# Fitting a minibinder to a Pseudomonas acetyltransferase

This site on a Pseudomonas acetyltransferase poses a mixed chemical problem. Its strands and loops set hydrophobic side chains and exposed backbone among charges of both signs, and a binder must cover the greasy parts without stranding the polar ones. Nothing here was measured: all structures and binding effects are computational predictions.

Target sequence: MLKRVLEHVYCRFRLLKMSFCALRKKSLISPFARVSKGGAIFIGCRVTVKKGLLDAVTGVIDLRDGVWLNDGVELSAYGRITVGEGTTIQRNGTINGDVSIGKECLLAPNVFISSASHVHDRYPGLSIREQERRISRDDFYESYNKSIWIGDDVWIGANVVIMPGIKVGGHVVIGANSVVTRDIPVGAIVAGAPAKIIKFRFGFEDV

Starting 75-residue minibinder: SDVEAELDGNIITIRVNSDYETKIALQNKRVPVEKDSDGIWVAVVDISDYGDYSNYAAEAKSEDGKDEMVLVDVD

A model of the two together, with the target as the first chain:
């Protein structure tokens, strides 16, 4: 009880300090945002963070210059989350785990991008929760937290899901309501669940 | 992964371990490929004329139909 109260107060002070320091960089962090006790959070210049969650856990959140995070955006880093210069994440986007997003990306509302999964395939007959109790943290990160990489100039439509371990090349377009289960080459336009290549943007080809 | 790439200065070196003829592209542009003495397909690319990207996508396509991509982070 006392420990939980002290952690809450600490997180509020951390947020206020971050908001004050952000003003020097022409960055705005909503007083209604939430930030974690632990981990490192870096805020660049001209960054906007609305009502959402920056939970670095024990890792790193790195918001580069010009990043814009709308209401309800939640970042939870189990490793490193980097959001590249000028990238916009719309309402209720979720970025979870170890994820790198490039410059000038446009993420529409309700995207779900998670590098983390659950232990479902190690111990026949055991529940998922029981399987997770039996493996180490290091084994979990090696096998069930597979980094996601997204290049520059990527447009991700509303309600898109990107599966663990996926690499998305630059200049990609992902149609709304898609589930990305395979790597996407540079310049591709994809859609569907599972997402399939429809065509390439002008100036790009299947190489 | 059979594809590895690294950046040193302005040079990206892409290595593909495949028994099959392999084509390599960097940022959607085909690049020259040579097989080294160890049987590795190698492309060495000067990125001075490429755009300012956060990462560079190296794509490998082998004759057996295997497609792979690796991203080389600038920072």
């Amino acid at each position: 009880m006392l420990k939980r109260v002290l952690e809450h107060v600490y997180c509020r002070f951390r947020l206020l300090k971050m908001s004050f320091c952000a003003l020097r960089k022409k960055s705005l962090i909503s007083p209604f945002a939430r930030v974690s006790k632990g981990g490192a959070i870096f805020i660049g210049c001209r960054v906007t963070v609305k009502k959402g969650l920056l939970d670095a856990v024990t890792g790193v959140i790195d918001l580069r210059d010009g990043v814009w995070l709308n209401d309800g955006v939640e970042l939870s880093a189990y490793g490193r989350i980097t959001v590249g210069e000028g990238t916009t994440i719309q309402r209720n986007g979720t970025i979870n785990g170890d994820v790198s997003i490039g410059k000038e990306c446009l993420l529409a509302p309700n995207v779900f991008i998670s590098s983390a999964s659950h232990v479902h395939d190690r111990y026949p007959g055991l529940s998922i929760r029981e399987q997770e109790r039996r493996i180490s943290r290091d084994d979990f990160y090696e096998s069930y937290n597979k980094s996601i990489w997204i290049g520059d100039d990527v447009w991700i439509g509303a309600n898109v899901v990107i599966m663990p371990g996926i690499k998305v090349g630059g200049h990609v377009v992902i149609g709304a309501n898609s589930v990305v289960t395979r790597d996407i080459p540079v310049g591709a336009i994809v859609a569907g669940a599972p997402a399939k290549i429809i065509k390439f943007r002008f100036g790009f080809e299947d190489v | 992964s059979d594809v590895e790439a690294e950046l040193d200065g302005n040079i990206i070196t892409i290595r593909v371990n495949s028994d099959y003829e392999t084509k390599i592209a960097l940022q959607n542009k085909r690049v020259p490929v040579e097989k080294d003495s160890d049987g590795i397909w190698v492309a060495v690319v000067d990125i001075s004329d490429y755009g300012d990207y956060s990462n560079y996508a190296a794509e490998a396509k082998s004759e057996d139909g295997k497609d792979e991509m690796v991203l080389v982070d600038v920072d």

Mutations are always in the binder. R64 and all residues numbered 100 or above belong to the target, and the others to the binder. The starting design is the first running best.

## Round 1: N28I, Y53W and N55V

N28 rests against target V186 and F204 and hydrogen-bonds to the E205 backbone. Y53 grazes K103, D152 and H171, while N55 brushes I150, G151 and D152. With N28I, Y53W and N55V applied, predicted binding is greatly reduced. No reliable bound structure emerges, and the set is discarded. Isoleucine cannot replace the side-chain hydrogen bonding of N28, but any of the mutations could be responsible.

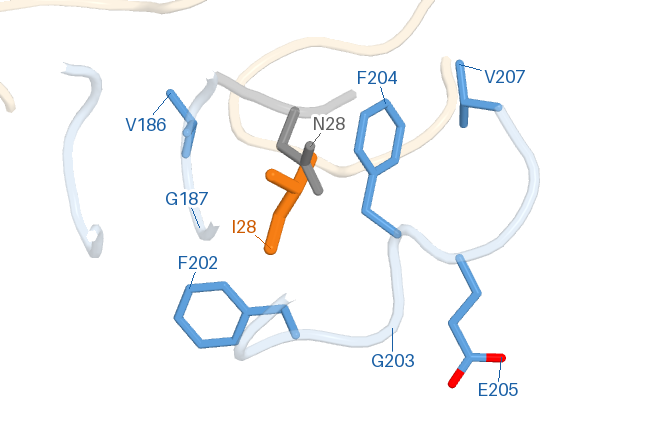
N28I near target V186, F204 and E205, with the old side chain gray, the new one orange and target residues blue. The close-ups each come from a single predicted structure, whose polar contacts are dashed; the text counts only contacts that most of the models share.

## Round 2: N28S

N28, with its contacts to V186, F204 and E205, now changes alone. Once N28S is introduced, the design is expected to bind far more weakly. Its placement becomes uncertain, and N28 stays. Serine is polar but shorter, so it probably cannot both reach the backbone and cover the hydrophobic neighbors.

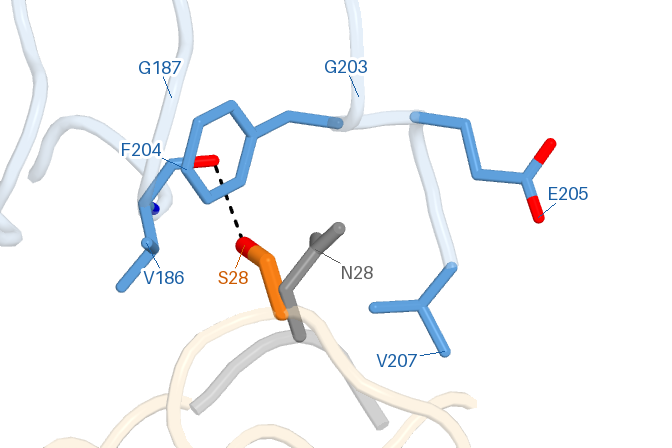
N28S beside target V186, F204 and E205.

## Round 3: E59D

E59 hydrogen-bonds to the backbone of target V186. Introduced into the running best, E59D produces a predicted loss in binding. Aspartate only skims P185 and V207, and is rejected. It keeps the charge but is a methylene shorter, apparently too short for the hydrogen bond.

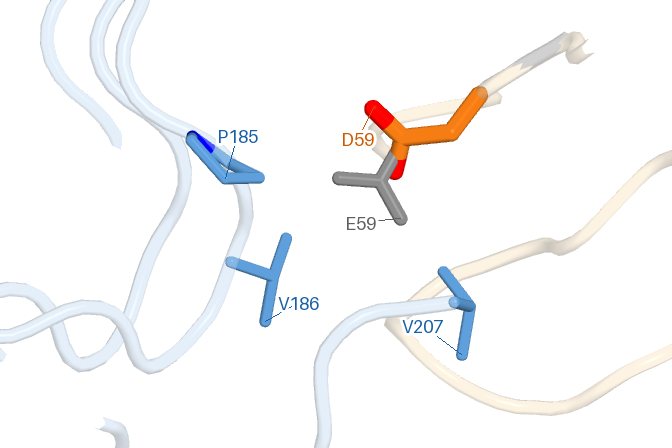
E59D with target P185, V186 and V207.

## Round 4: N55R

N55 makes only glancing contact with target I150, G151 and D152. N55R strengthens modelled binding and is carried forward. Arginine hydrogen-bonds to the S100 side chain and the backbones of S100 and I150, and lies against S100, W149 and G151. Y53 also settles against H171. A long side chain tipped with hydrogen-bond donors seems well suited to this exposed backbone.

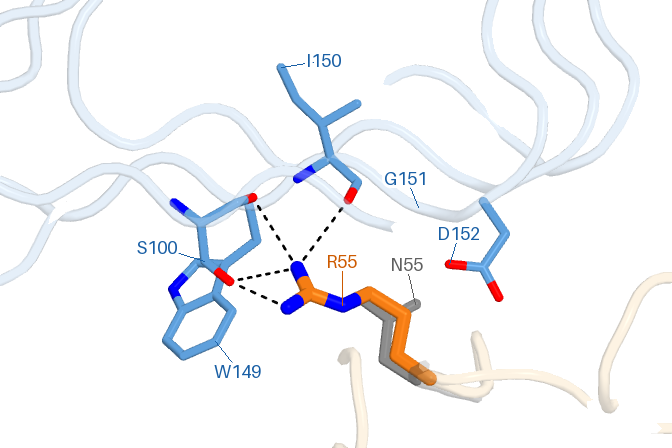
N55R among target S100, W149, I150, G151 and D152.

## Round 5: D73W

D73 lies against target W149. The D73W mutant is predicted to bind about as well as the running best, and is not kept. Tryptophan touches the same residue, while R55 trades its contacts with the S100 backbone and W149 for a hydrogen bond to the I101 backbone. The larger ring finds no new partner, which may explain the tie.

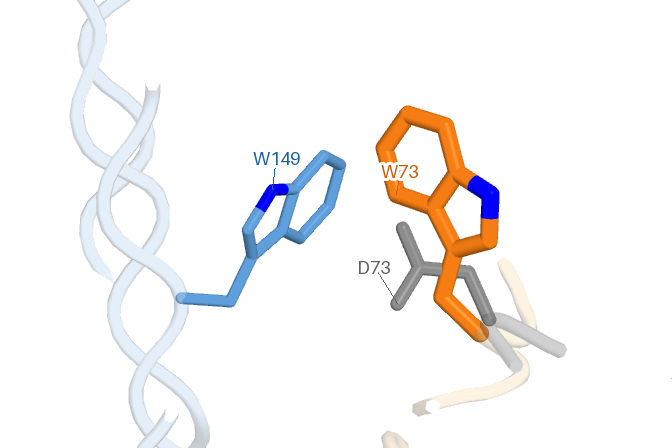
D73W next to target W149.

## Round 6: S54V

S54 hydrogen-bonds to target D152 through both its backbone and its side chain. With S54V applied, computed binding falls sharply. The complex can no longer be modelled with confidence, so serine remains. Valine probably fails because it presents a branched hydrocarbon to a carboxylate that had a hydroxyl partner.

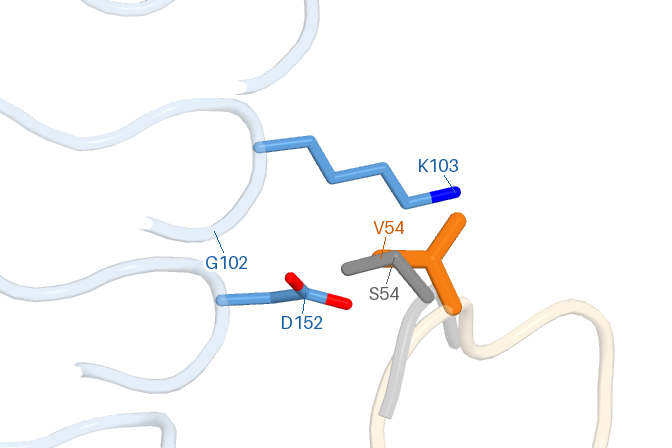
S54V, laid onto the earlier design's pose, near target G102, K103 and D152.

## Round 7: E59I and M69Y

In the running best, E59 sits against target P185, and M69 covers K167, V168 and G169. Once E59I and M69Y are introduced, the design becomes a much weaker binder in the prediction. With no dependable bound arrangement, both are dropped. Branched isoleucine or a rigid ring may fit poorly where flexible chains lay, but their effects cannot be separated.

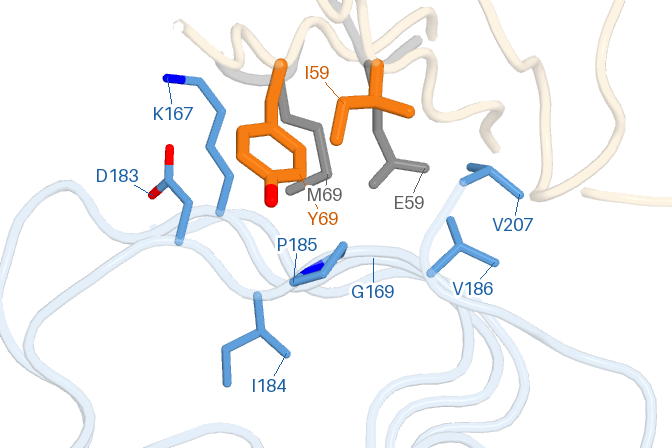
E59I and M69Y with target K167, G169, D183, P185 and V186.

## Round 8: Y53T

Y53 leans on target H171. Introduced into the running best, Y53T produces a large loss in predicted binding and is rejected. Threonine gains a hydrogen bond to D152, but the H171 contact goes, N28 leaves V186 and F204, and D52 loses its backbone hydrogen bond to K103. The ring may help seat the whole binder, a role that a new hydrogen bond does not replace.

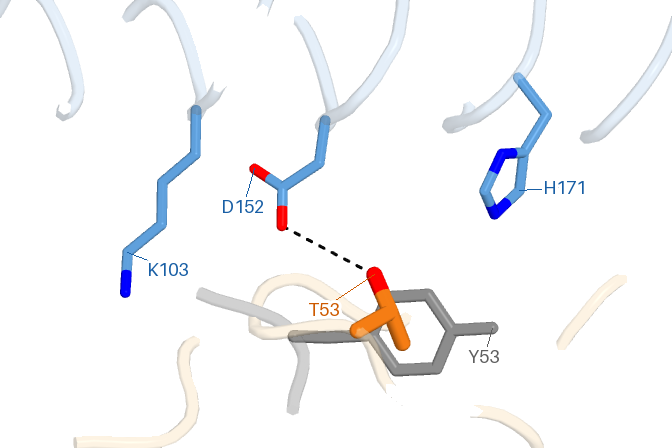
Y53T near target K103, D152 and H171.

## Round 9: E59Q and D67K

E59 contacts target P185, while D67 has no lasting partner. Together, E59Q and D67K strengthen predicted binding, and both are kept. Q59 rests against V207, and K67 forms a salt bridge with D206, which K61 gives up. Removing acids and adding a base plausibly suits the target's acidic end, though neither mutation can claim the credit alone.

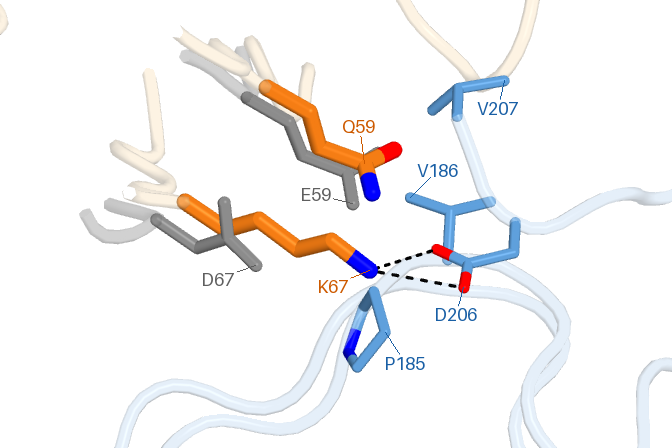
E59Q and D67K with target P185, V186, D206 and V207.

## Round 10: A57M

A57 only just reaches target V186. The A57M mutant is expected to bind much as the running best does, so alanine stays. Methionine spreads over K167, G169, P185 and V186, and Y53 hydrogen-bonds to H171. However, M69 shifts from K167 and G169 to P185, so M57 may largely be taking over surface that was already covered.

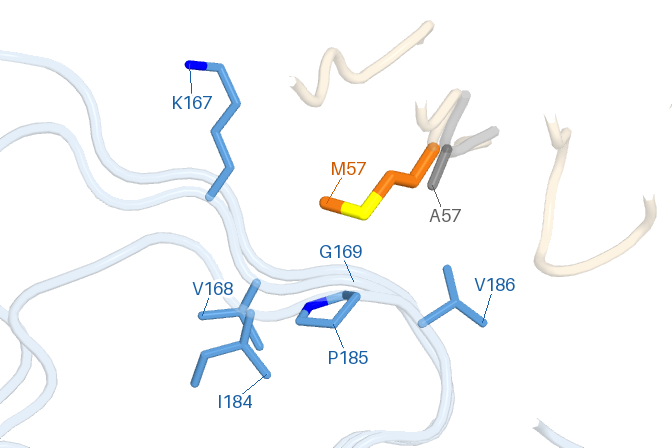
A57M facing target K167, G169, P185 and V186.

## Round 11: S37A, A57M and L71I

S37 has no steady target contact, A57 grazes V186, and L71 lies against W149 and K167. With S37A, A57M and L71I applied, predicted binding is enhanced, and all three are adopted. A37 stays off the interface, M57 covers W149, K167, G169 and V186, and I71 keeps leucine's partners. M69 moves from K167 and G169 to D183, R55 reaches G102, and Y53 hydrogen-bonds to H171. Since A57M alone was neutral, the gain seems to need at least one companion, perhaps I71 adjusting the fit nearby.

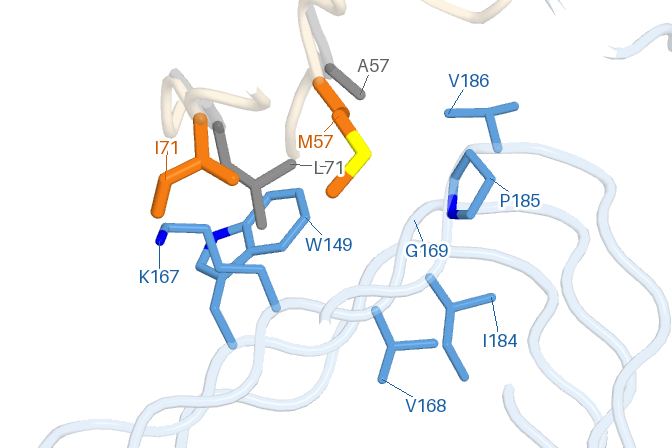
A57M and L71I with target W149, K167, G169 and V186.

## Round 12: W41Y, R55N and M57A

W41 has no persistent target partner. R55 hydrogen-bonds to S100 and I150, and M57 spans W149, K167, G169 and V186. Once W41Y, R55N and M57A are introduced, the design is expected to bind more weakly, and the set is discarded. Y41 remains out of contact, N55 merely brushes I150 and G151, and A57 skims V186. Y53 also leaves H171, and Q59 leaves P185. Lost reach at 55 and 57 is the likely cause, although W41Y could affect the fold.

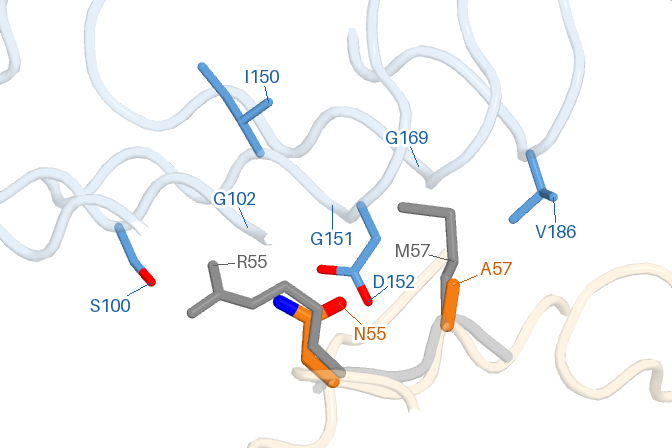
R55N and M57A near target S100, I150, G151, G169 and V186.

## Round 13: D73T

D73 now hydrogen-bonds to target W149. Introduced into the running best, D73T produces a gain in computed binding and is retained. Threonine nestles against W149, M57 reaches V168, and R55 swaps the S100 backbone for that of I101, while Y53 loses its hydrogen bond to H171. A compact, neutral, strand-favoring residue may fit best here. Tryptophan removed the charge without benefit in an earlier design, so neutrality alone seems insufficient.

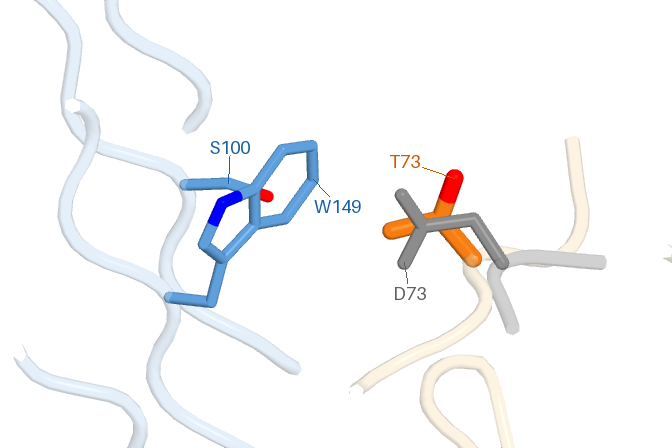
D73T beside target S100 and W149.

## Round 14: A25E and K61R

A25 sits against target V207, which K61 touches only lightly. Combined, A25E and K61R greatly weaken predicted binding. The variant has no trustworthy position on the target and is dropped. Glutamate may crowd V207 and bring negative charge toward acidic E205 and D206, but this pair alone cannot establish that.

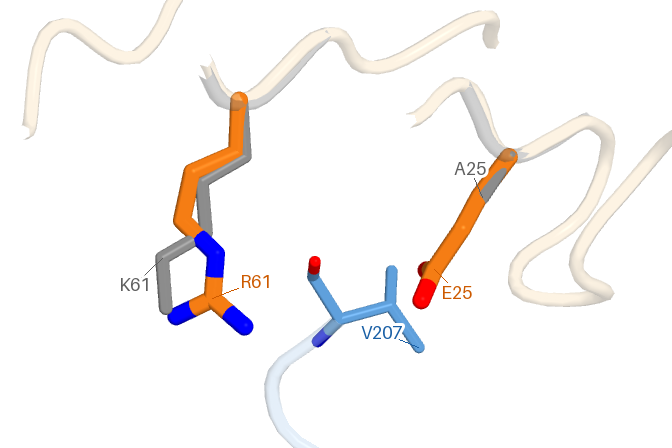
A25E and K61R, laid onto the earlier design's pose, near target V207.

## Round 15: K61R

K61, in light contact with target V207, now changes alone. The K61R mutant is predicted to bind about as well as the running best, which stays in place. Arginine forms a salt bridge with D206 and hydrogen-bonds to the V207 backbone, while Q59 gains contacts with V186 and V207. These additions do not explain the tie. The tolerance for arginine does point to A25E as the main liability in round 14.

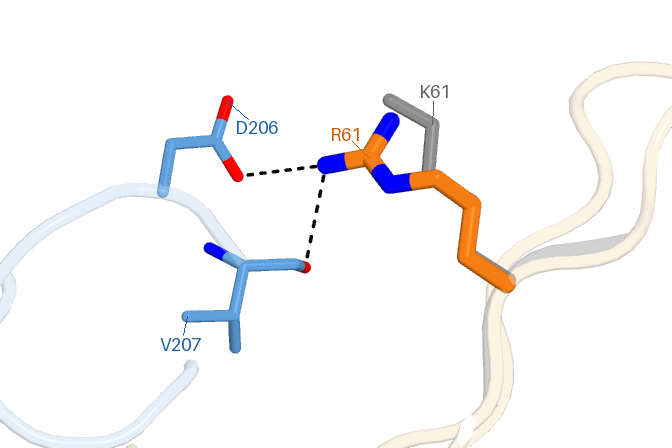
K61R with target D206 and V207.

## Round 16: Y53F, R55H and I71V

Y53 now only grazes target K103, D152 and H171. R55 hydrogen-bonds to S100 and the I101 backbone, and I71 contacts W149 and K167. With Y53F, R55H and I71V applied, modelled binding is reduced, and none is kept. F53 skims D152 and H171, V71 keeps the same partners, and H55 bonds to S100 and the I150 backbone instead of I101. Losing arginine's reach and charge may matter, but so may the missing hydroxyl at 53 or the smaller side chain at 71.

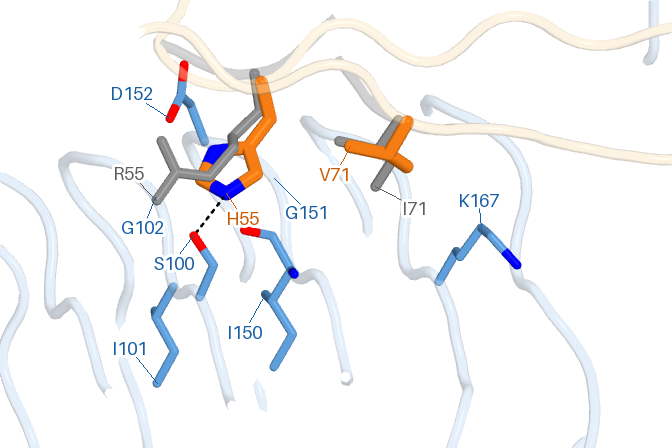
R55H and I71V with target S100, I101, I150, G151 and K167.

## Round 17: R55N and M57G

R55 bonds to target S100 and I101, while M57 covers K167, V168, G169, P185 and V186. Once R55N and M57G are introduced, the design is expected to bind far more weakly, and both are rejected. N55 touches G151 and hydrogen-bonds to D152, but G57 scarcely meets V186. M69 retreats from D183 and I184 to K167 and G169, and D75 loses its salt bridge with target R64. Shortening both side chains probably hollows out the interface, and glycine may also loosen the strand.

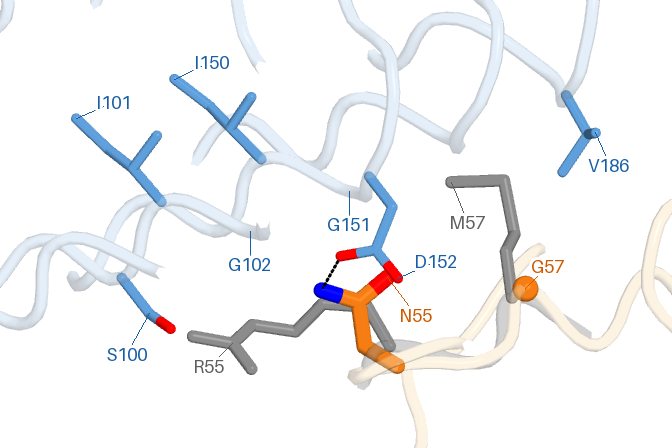
R55N and M57G near target S100, I101, G151, D152 and V186.

## What this target wants from a binder

The best design comes from round 13 and carries S37A, N55R, A57M, E59Q, D67K, L71I and D73T. It is predicted to bind far better than the start, with a confidently modelled interface.

Final sequence: SDVEAELDGNIITIRVNSDYETKIALQNKRVPVEKDADGIWVAVVDISDYGDYSRYMAQAKSEDGKKEMVIVTVD

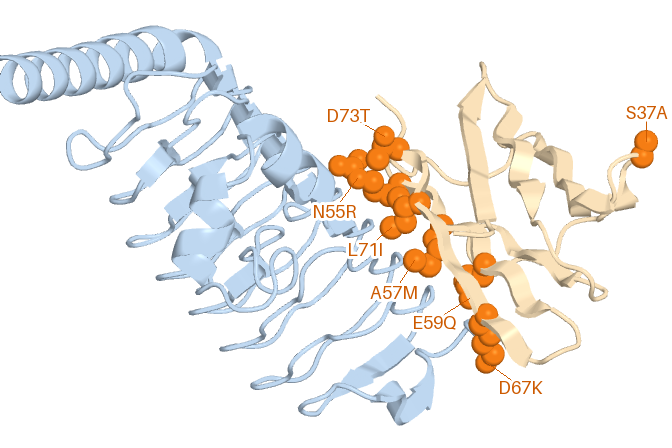
The final complex, with the target pale blue, the binder pale orange and side chains that differ from the start as orange spheres.

The predictions favor precisely sized polar groups in the binder's loops: asparagine at 28 for the E205 backbone and serine at 54 for D152, with tyrosine beside it at 53. On the neighboring strand, they favor a long hydrogen-bond donor, arginine, at 55 for S100 and I101.

Across the target's W149, K167–G169 and D183–V186, the preferred surface combines flexible methionines at 57 and 69, isoleucine at 71 and compact threonine at 73. Near the acidic end, the predictions favor small alanine at 25, glutamine at 59 and lysine at 67 for D206, though several of these choices were tested only in combination. Salt bridges from D52 to target K103 and from D75 to target R64 persist in the final model, but neither position was varied.

The predictions argue against shortening 28, 53 or 59, making 54 hydrophobic, trimming 55 and 57 together and, probably, placing an acid at 25. Extra bulk or extra contacts alone bring no assured gain, particularly when a new side chain displaces its neighbor.